# Designing an antibody Fv against a HicB family antitoxin

The target is a type II toxin-antitoxin system HicB family antitoxin from Chloroflexota.

Target sequence: MIDDILRFSMQRHDSENGTYYVINGLEIPLVTDGETIKKALHNLEEAVAAYCDDNALASSPRLEVSFEVDDSGTLEPLAVKS

Starting Fv, numbered sequentially along each chain: VH: QVQLQESGPGLVKPSETLSLTCTVSGYIIKSGDALNWIRQPFGKGLEWMGYILYSGITTFNPSLKNRVTISRDTSKNQFSLKLSSVTAADTAVYYCAREHLKTKEDYWGQGTTVTVSS VL: DIQMTQSPSSLSASVGDRVTITCRASQDISKHLNWYQQKPGKAPKLLIYYANRLQSGVPSRFSGSGSGTDYTFTISSLQPEDIATYFCQQDLSLSITFGGGTKLEIK

Predicted complex (target, then binder):
Amino acid sequence: MIDDILRFSMQRHDSENGTYYVINGLEIPLVTDGETIKKALHNLEEAVAAYCDDNALASSPRLEVSFEVDDSGTLEPLAVKS
Amino acid sequence: QVQLQESGPGLVKPSETLSLTCTVSGYIIKSGDALNWIRQPFGKGLEWMGYILYSGITTFNPSLKNRVTISRDTSKNQFSLKLSSVTAADTAVYYCAREHLKTKEDYWGQGTTVTVSS
Amino acid sequence: DIQMTQSPSSLSASVGDRVTITCRASQDISKHLNWYQQKPGKAPKLLIYYANRLQSGVPSRFSGSGSGTDYTFTISSLQPEDIATYFCQQDLSLSITFGGGTKLEIK
């Protein structure tokens, strides 16, 4: 059950076409990405809005986004929406 | 014509909280906007402090961790900066800046000088 | 953090000269590199984004190039109104960082 905060993890990916960032929901099945952290966060706000509309949820849930620092699964806080 | 204007006290005592507001005119903050605070110590380079996105998602420069708060007031078309526990090292010109992530429109305020002194 | 090393720190040139400024990022920034102009006493102004794209209203004498870690800003024919400090800035990562700036003066 969502407890009024939706939590996300962000991972950096490097490919032959450049760097991009993927954001995965920890409670909900939501995935988005962007070529910069700022663009990925913008795409997240759009994706969350769409998810909330499709599921008849409040249009402004609180959000926490954490960055996956290394392969050990260590997460550092990156962004919030209160 | 789009304008951003910083306002707030120009003198702040050490250990207190610096508080600034950016008022946006000629434009209403909308989806795709990233609203930034950037500072520049005299004779030095630019340091990004953080941004708030249209939906309220905020992020901050890790070097300023736990001292920076950015918020917005949509009814006033404003966004604000608070920097806690200031020292002389926080003396700088403070800019607010708006960037639109798709159109790449870029607008900056004129800057306001904040001096941290006893 | 991604450090931006900008050179030279200052430059003096004559009207009509070709001016070149460089930035090196501490890691690959995938062309997420912007160039700003800051005239004395004014806020910075975006000239070039995504390494080589000219902002609307910016004269064509300004250009940018580069990829990976190495980026170049060029003024093809220096004009008197180009007196300014120029900054590169990466916006790939969390901590958006600026180069140290290049102060450009006219002889």
């Amino acid at each position: 059950m969502i407890d009024d905060i939706l939590r996300f993890s962000m991972q950096r990916h490097d490919s032959e076409n450049g760097t991009y960032y993927v954001i995965n929901g920890l409670e909900i099945p939501l995935v988005t990405d962007g070529e910069t952290i700022k663009k990925a966060l913008h795409n997240l706000e759009e994706a969350v809005a769409a998810y909330c509309d499709d599921n008849a949820l409040a249009s402004s849930p609180r959000l926490e986004v954490s960055f996956e620092v290394d392969d050990s699964g260590t997460l550092e806080p990156l962004a919030v929406k209160s | 014509q789009v304008q951003l204007q910083e306002s707030g006290p120009g003198l702040v005592k050490p250990s207190e909280t610096l508080s600034l507001t950016c008022t946006v005119s000629g434009y209403i903050i909308k989806s795709g906007d990233a609203l930034n605070w950037i500072r520049q110590p005299f004779g030095k380079g630019l340091e990004w402090m953080g941004y708030i996105l249209y939906s309220g998602i905020t992020t901050f420069n890790p070097s300023l961790k736990n001292r920076v708060t950015i918020s917005r007031d949509t009814s006033k078309n404003q966004f604000s900066l608070k920097l806690s526990s200031v020292t002389a090292a926080d003396t700088a010109v403070y800019y607010c800046a708006r960037e639109h992530l798709k159109t790449k429109e870029d607008y900056w305020g004129q800057g306001t000088t904040v001096t941290v002194s006893s | 953090d991604i450090q931006m090393t900008q050179s030279p720190s200052s430059l003096s040139a004559s009207v009509g000269d070709r001016v070149t400024i460089t930035c090196r990022a501490s890691q690959d920034i995938s062309k997420h590199l912007n160039w700003y102009q800051q005239k004395p006493g004014k806020a910075p102004k975006l000239l070039i984004y995504y390494a080589n794209r000219l902002q609307s209203g910016v004269p064509s004498r300004f250009s940018g190039s580069g990829s990976g870690t190495d980026y170049t800003f060029t003024i093809s024919s220096l004009q008197p109104e180009d007196i300014a400090t120029y900054f590169c800035q990466q916006d790939l990562s969390l901590s958006i960082t600026f180069g140290g700036g290049t102060k450009l003066e006219i002889k």

All structures here are computed, and every effect on binding is a prediction drawn from them rather than a measurement.

## CDR-H3 and CDR-L1

The first design, VH L101->D in CDR-H3, is predicted to boost binding. The leucine lies against target K38 and H42. Aspartate keeps the H42 contact and forms a salt bridge with K39, while VH E99 now packs against K38. An acid probably suits this lysine-rich stretch of helix well enough to offset its approach to target E46. This becomes the current lead.

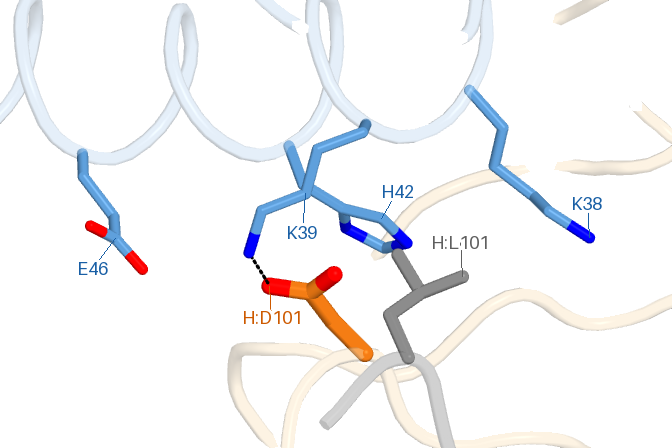
VH L101->D with target K38, K39, H42 and E46; in the close-ups the old side chain is gray, the new one orange and the target blue. In every panel, a dashed line is a polar contact in that particular model; the description keeps to bonds found in a majority of the models.

With VL S30->I in CDR-L1, the modelled interaction gets much weaker. Serine hydrogen-bonds to the backbone of target T19, whereas isoleucine can only rest against G18 and T19. VL Q27 also loses its bond to target R12, and VL H32 its packing on E35, suggesting that the small hydroxyl helps seat the whole loop.

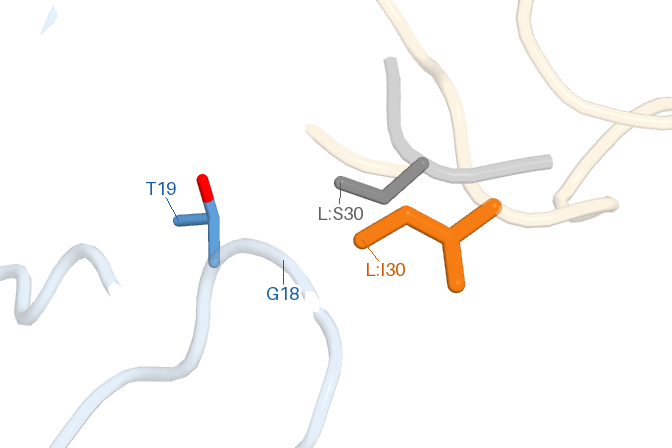
VL S30->I with target G18 and T19.

## CDR-H2 and the VL loops

VH G56->T/T59->I, both in CDR-H2, leaves predicted binding about where it was. Glycine only grazes target E45 and S82, and its replacement finds no steady partner. Isoleucine turns a marginal contact with target L41 into packing, but VH L53 slips off H42 and VL S30 loses its backbone bond to T19. The current lead stays.

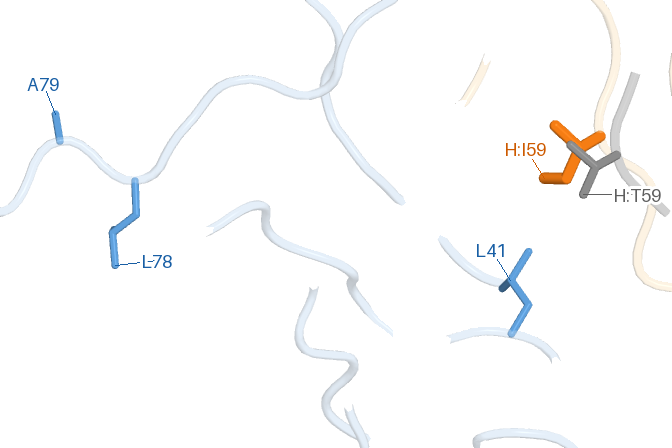
VH T59->I with target L41, L78 and A79.

The calculation is essentially indifferent to VL Q27->D in CDR-L1. A hydrogen bond to target R12 becomes a salt bridge, perhaps a fairly even trade where water competes for the charges. The mutation is not kept.

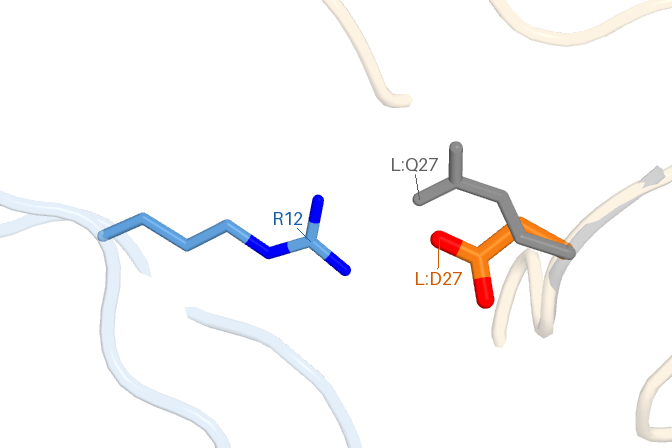
VL Q27->D with target R12.

The CDR-H2 design VH L53->R/Y54->F is expected to be a far weaker binder. In the current lead, L53 lies across target L41, H42 and E45, and the Y54 backbone bonds to E45. The variant cannot be placed reliably, so its contacts are unknown. A long, charged arginine may fit this partly hydrophobic spot poorly, though the lost tyrosine hydroxyl could also matter.

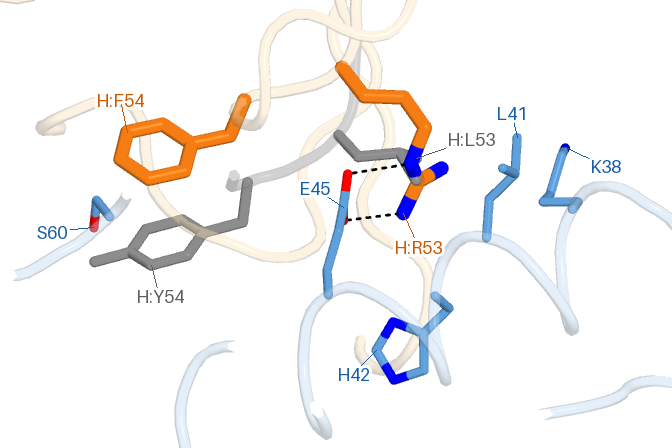
VH L53->R/Y54->F with target K38, L41, H42, E45 and S60.

VH Y51->W, also in CDR-H2, is strongly disfavored by the calculation. Tryptophan packs on target K38 as tyrosine does, and reaches L41 too. Yet VL Q27, S30 and H32 lose contacts with target R12, T19 and E35, respectively. My reading is that the bigger ring shifts the Fv enough to unseat CDR-L1.

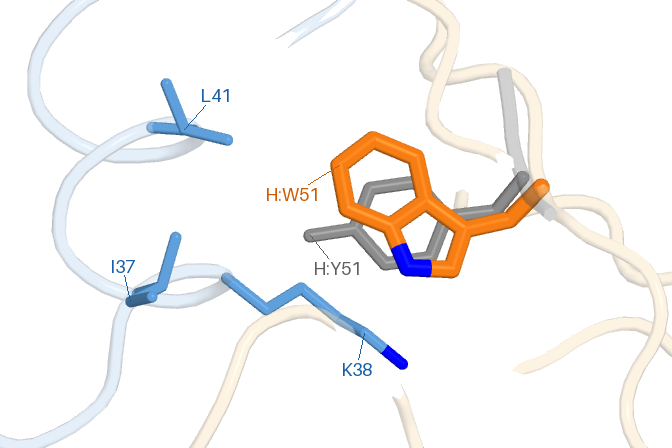
VH Y51->W with target I37, K38 and L41.

Pairing CDR-H2 and CDR-L3 mutations in VH S55->T/VL L94->F barely moves the modelled interaction. Threonine preserves serine's hydrogen bonds to target E45 and adds packing on L63. Phenylalanine trades target L78 for I37, F67 and P77. Both seem to be accommodated, but neither is carried forward.

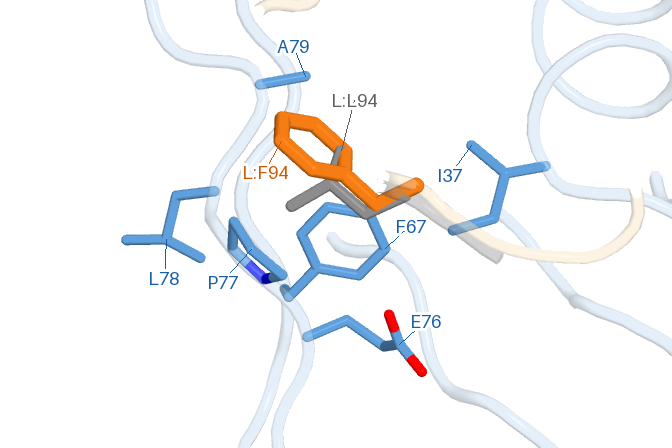
VL L94->F with target I37, F67, E76, P77, L78 and A79.

VL D28->I/S93->R, in CDR-L1 and CDR-L3, is expected to bind much like the current lead. Both original residues are peripheral, D28 brushing target R12 and S93 brushing Y21 and I37. Isoleucine makes no lasting contact, and arginine brings its positive charge near R12. Mixed gains and losses in VH may mask any cost, and the design is set aside.

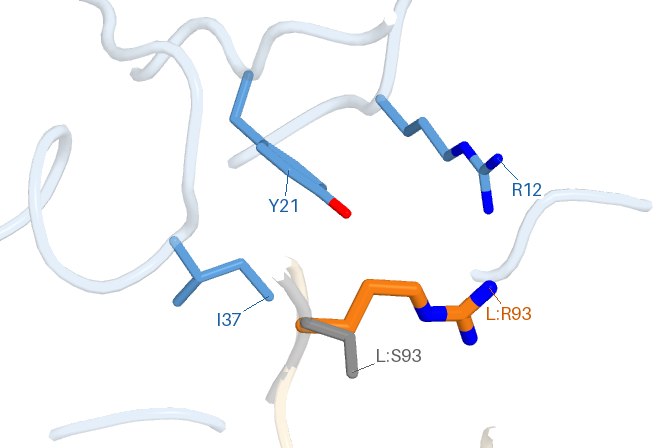
VL S93->R with target R12, Y21 and I37.

## Around the target's K38 and L41

VH K102->E/VL D91->Q, in CDR-H3 and CDR-L3, is predicted to diminish binding. The lysine sits near the like charge of target K39 but forms a salt bridge with E46; glutamate turns that attraction into repulsion. Glutamine hydrogen-bonds to target K38, which aspartate hardly reaches, while VH E99 stops packing there. The charge reversal is a plausible cause, though it is not isolated.

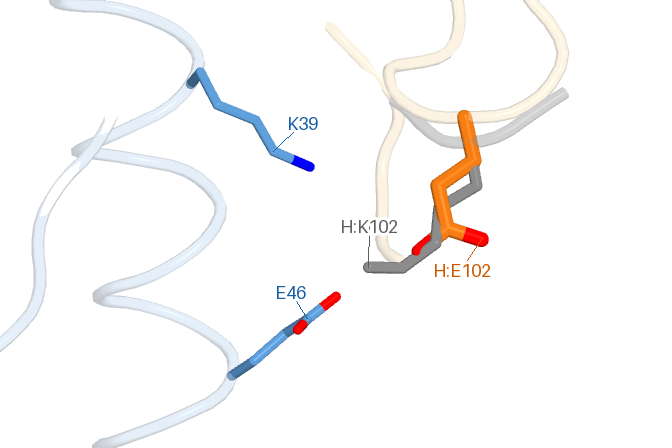
VH K102->E with target K39 and E46.

The calculation disfavors VH T59->F/VL D91->E, in CDR-H2 and CDR-L3. Both gain contacts over the loosely engaged originals: phenylalanine meets target I37, L41 and F67, and glutamate forms a salt bridge with K38. However, VL L92 leaves target T36, VL L94 leaves L78, and VL Q27 releases R12. The larger side chains may win their contacts by displacing VL.

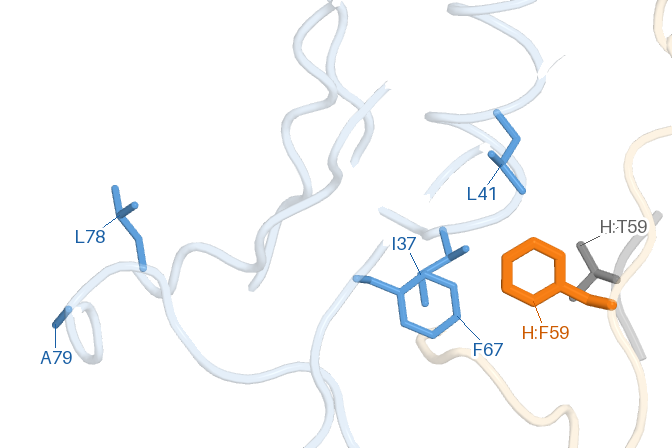
VH T59->F with target I37, L41, F67, L78 and A79.

On its own, VH T59->I has no appreciable predicted effect. Isoleucine again packs on target L41, and again the VH L53 contact with H42 and the VL S30 bond to T19 go, this time along with the VL Q27 bond to R12. The added packing seems to be paid for elsewhere, and threonine stays.

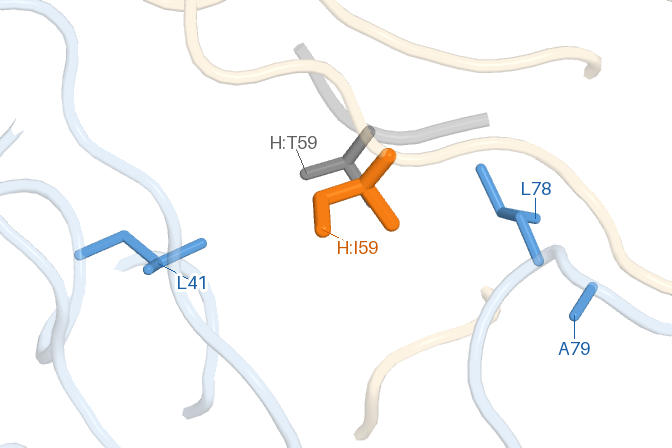
VH T59->I with target L41, L78 and A79.

## Along the target helix

The modelled interaction becomes far weaker with VH D101->W/VL H32->N, in CDR-H3 and CDR-L1. Tryptophan cannot reproduce the salt bridge to target K39, and asparagine removes a ring that packs on E35 and T36, where the histidine also bonds to the E35 backbone. No dependable pose emerges, and either mutation could be responsible.

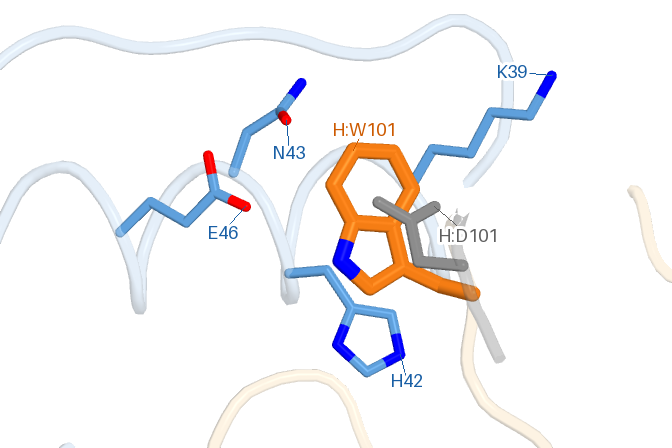
VH D101->W with target K39, H42, N43 and E46.

VH G32->R/I57->L, in CDR-H1 and CDR-H2, is favored by the calculation. Where glycine scarcely reaches target H42, arginine packs on H42 and N43, hydrogen-bonds to N43 and forms a salt bridge with E46, which VH K102 gives up. Isoleucine contacts target L41 and L63; leucine keeps L63 and spreads onto E45, A79, V80 and K81, between helix and strand. Either better charge pairing or broader packing could explain the gain, and both mutations enter the current lead.

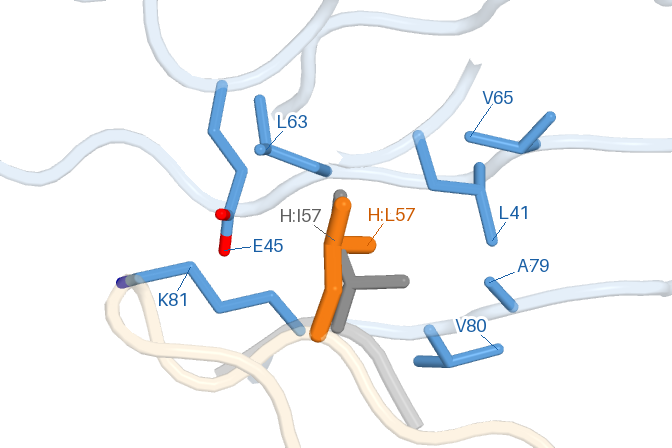
VH I57->L with target L41, E45, L63, V65, A79, V80 and K81.

VH D33->V/Y51->R, in CDR-H1 and CDR-H2, is predicted to diminish binding sharply. The aspartate only skims target H42, while the tyrosine packs on K38. The variant's placement is too uncertain to read, but a positive charge beside that lysine, with a nearby acid removed, would plausibly be unwelcome.

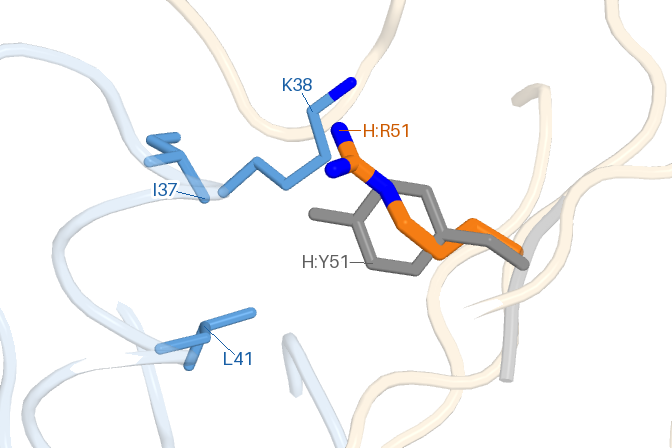
VH Y51->R, with the variant laid onto the earlier design's pose, beside target I37, K38 and L41.

The design VH S55->G/VL L94->I, in CDR-H2 and CDR-L3, is expected to be a stronger binder. Glycine gives up serine's side-chain bond to target E45, but its backbone bonds to both E45 and K81. The backbones of VH G56 and L57 now engage E45 too, and L57 trades K81 for L41, as though the loop had settled closer. VL isoleucine keeps target L78 and adds I37, extending the hydrophobic contact. The credit cannot be divided, and the pair is carried into the current lead.

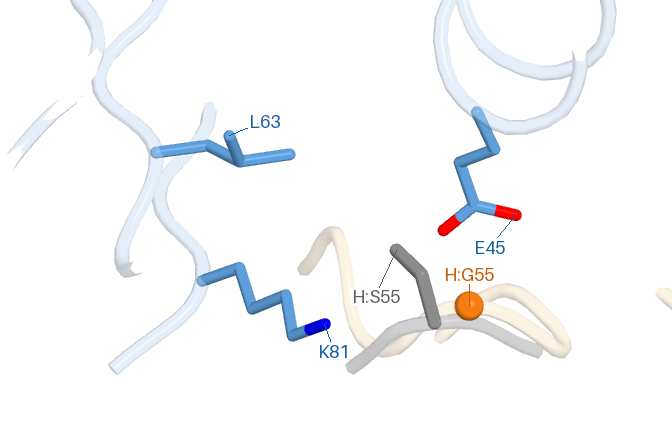
VH S55->G with target E45, L63 and K81.

VL D91->N in CDR-L3 makes little difference to the modelled interaction. Both residues merely graze target T36, so the charge appears dispensable in this design. Aspartate is retained.

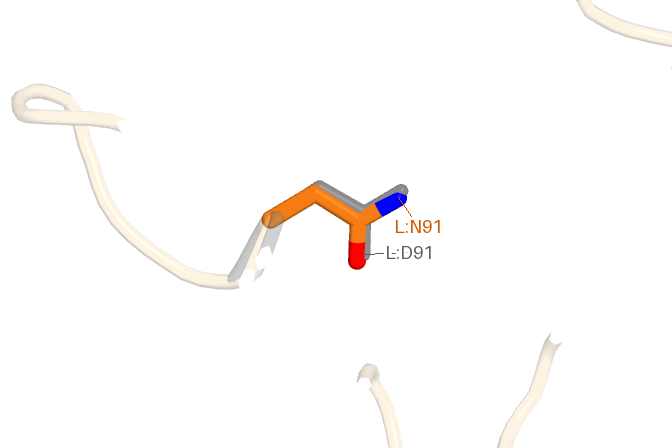
VL D91->N, with no target residue close enough to be drawn.

With VH L53->V/G55->A in CDR-H2, the modelled interaction gets weaker. The shorter valine holds target H42 and E45 but no longer reaches L41. Alanine keeps glycine's backbone bonds to E45 and K81 and adds packing on E45. The lost hydrophobic contact is a likely cost, although the extra methyl could also strain the loop.

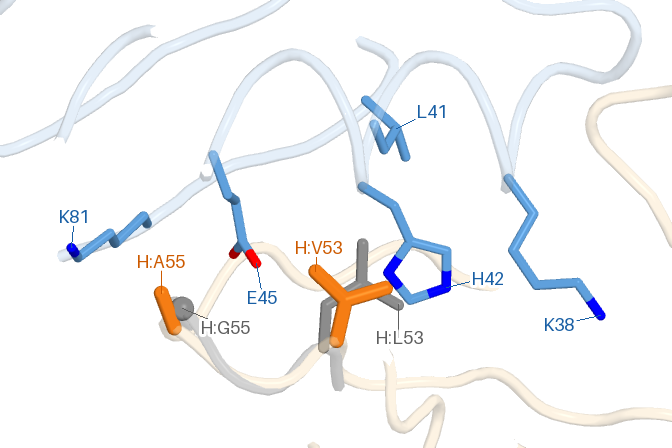
VH L53->V/G55->A with target K38, L41, H42, E45 and K81.

## The whole interface

The best design combines VH G32->R/S55->G/I57->L/L101->D with VL L94->I. It is expected to be a much stronger binder than the starting Fv, and its interface is modelled with confidence.

Final Fv: VH: QVQLQESGPGLVKPSETLSLTCTVSGYIIKSRDALNWIRQPFGKGLEWMGYILYGGLTTFNPSLKNRVTISRDTSKNQFSLKLSSVTAADTAVYYCAREHDKTKEDYWGQGTTVTVSS VL: DIQMTQSPSSLSASVGDRVTITCRASQDISKHLNWYQQKPGKAPKLLIYYANRLQSGVPSRFSGSGSGTDYTFTISSLQPEDIATYFCQQDLSISITFGGGTKLEIK

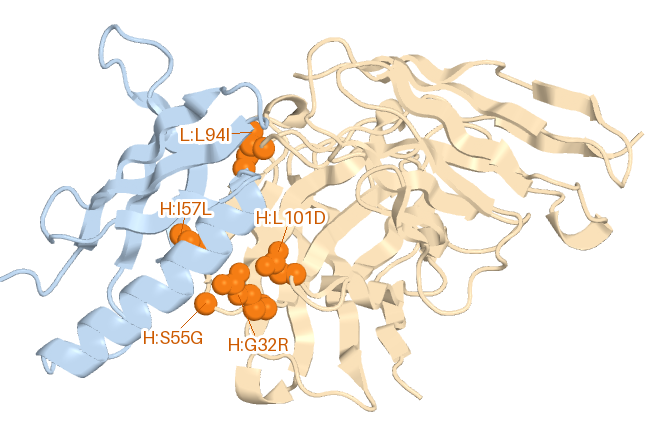
The final complex, with the target pale blue, the binder pale orange and side chains that differ from the start as orange spheres.

## What this target wants

The predictions favor matching the charges along the target helix: acids at VH 99 and 101 for K38 and K39, and arginine at VH 32 for N43 and E46. They keep tyrosine at VH 51 against K38, with leucines at VH 53 and 57 covering target L41 and its surroundings. Glycine at VH 55 accompanies a loop whose backbone holds target E45, while VH T58 and T59 bond to the strand backbone at V80 and L78.

On VL, the favored arrangement has a small hydrogen-bonding serine at 30 for target T19, histidine at 32 against E35 and T36, and aliphatic residues at 92 and 94 around Y21, I37 and L78. VL 27 accepts either glutamine or aspartate opposite R12.

The clearest things to avoid are tryptophan at VH 51 and isoleucine at VL 30. Paired mutations also caution against arginine at VH 51 or 53, shortening VH L53, bulky aromatics at VH 59 or 101, and another acid near target E46. Extra packing tends to bring no predicted benefit when it comes with the loss of the CDR-L1 contacts.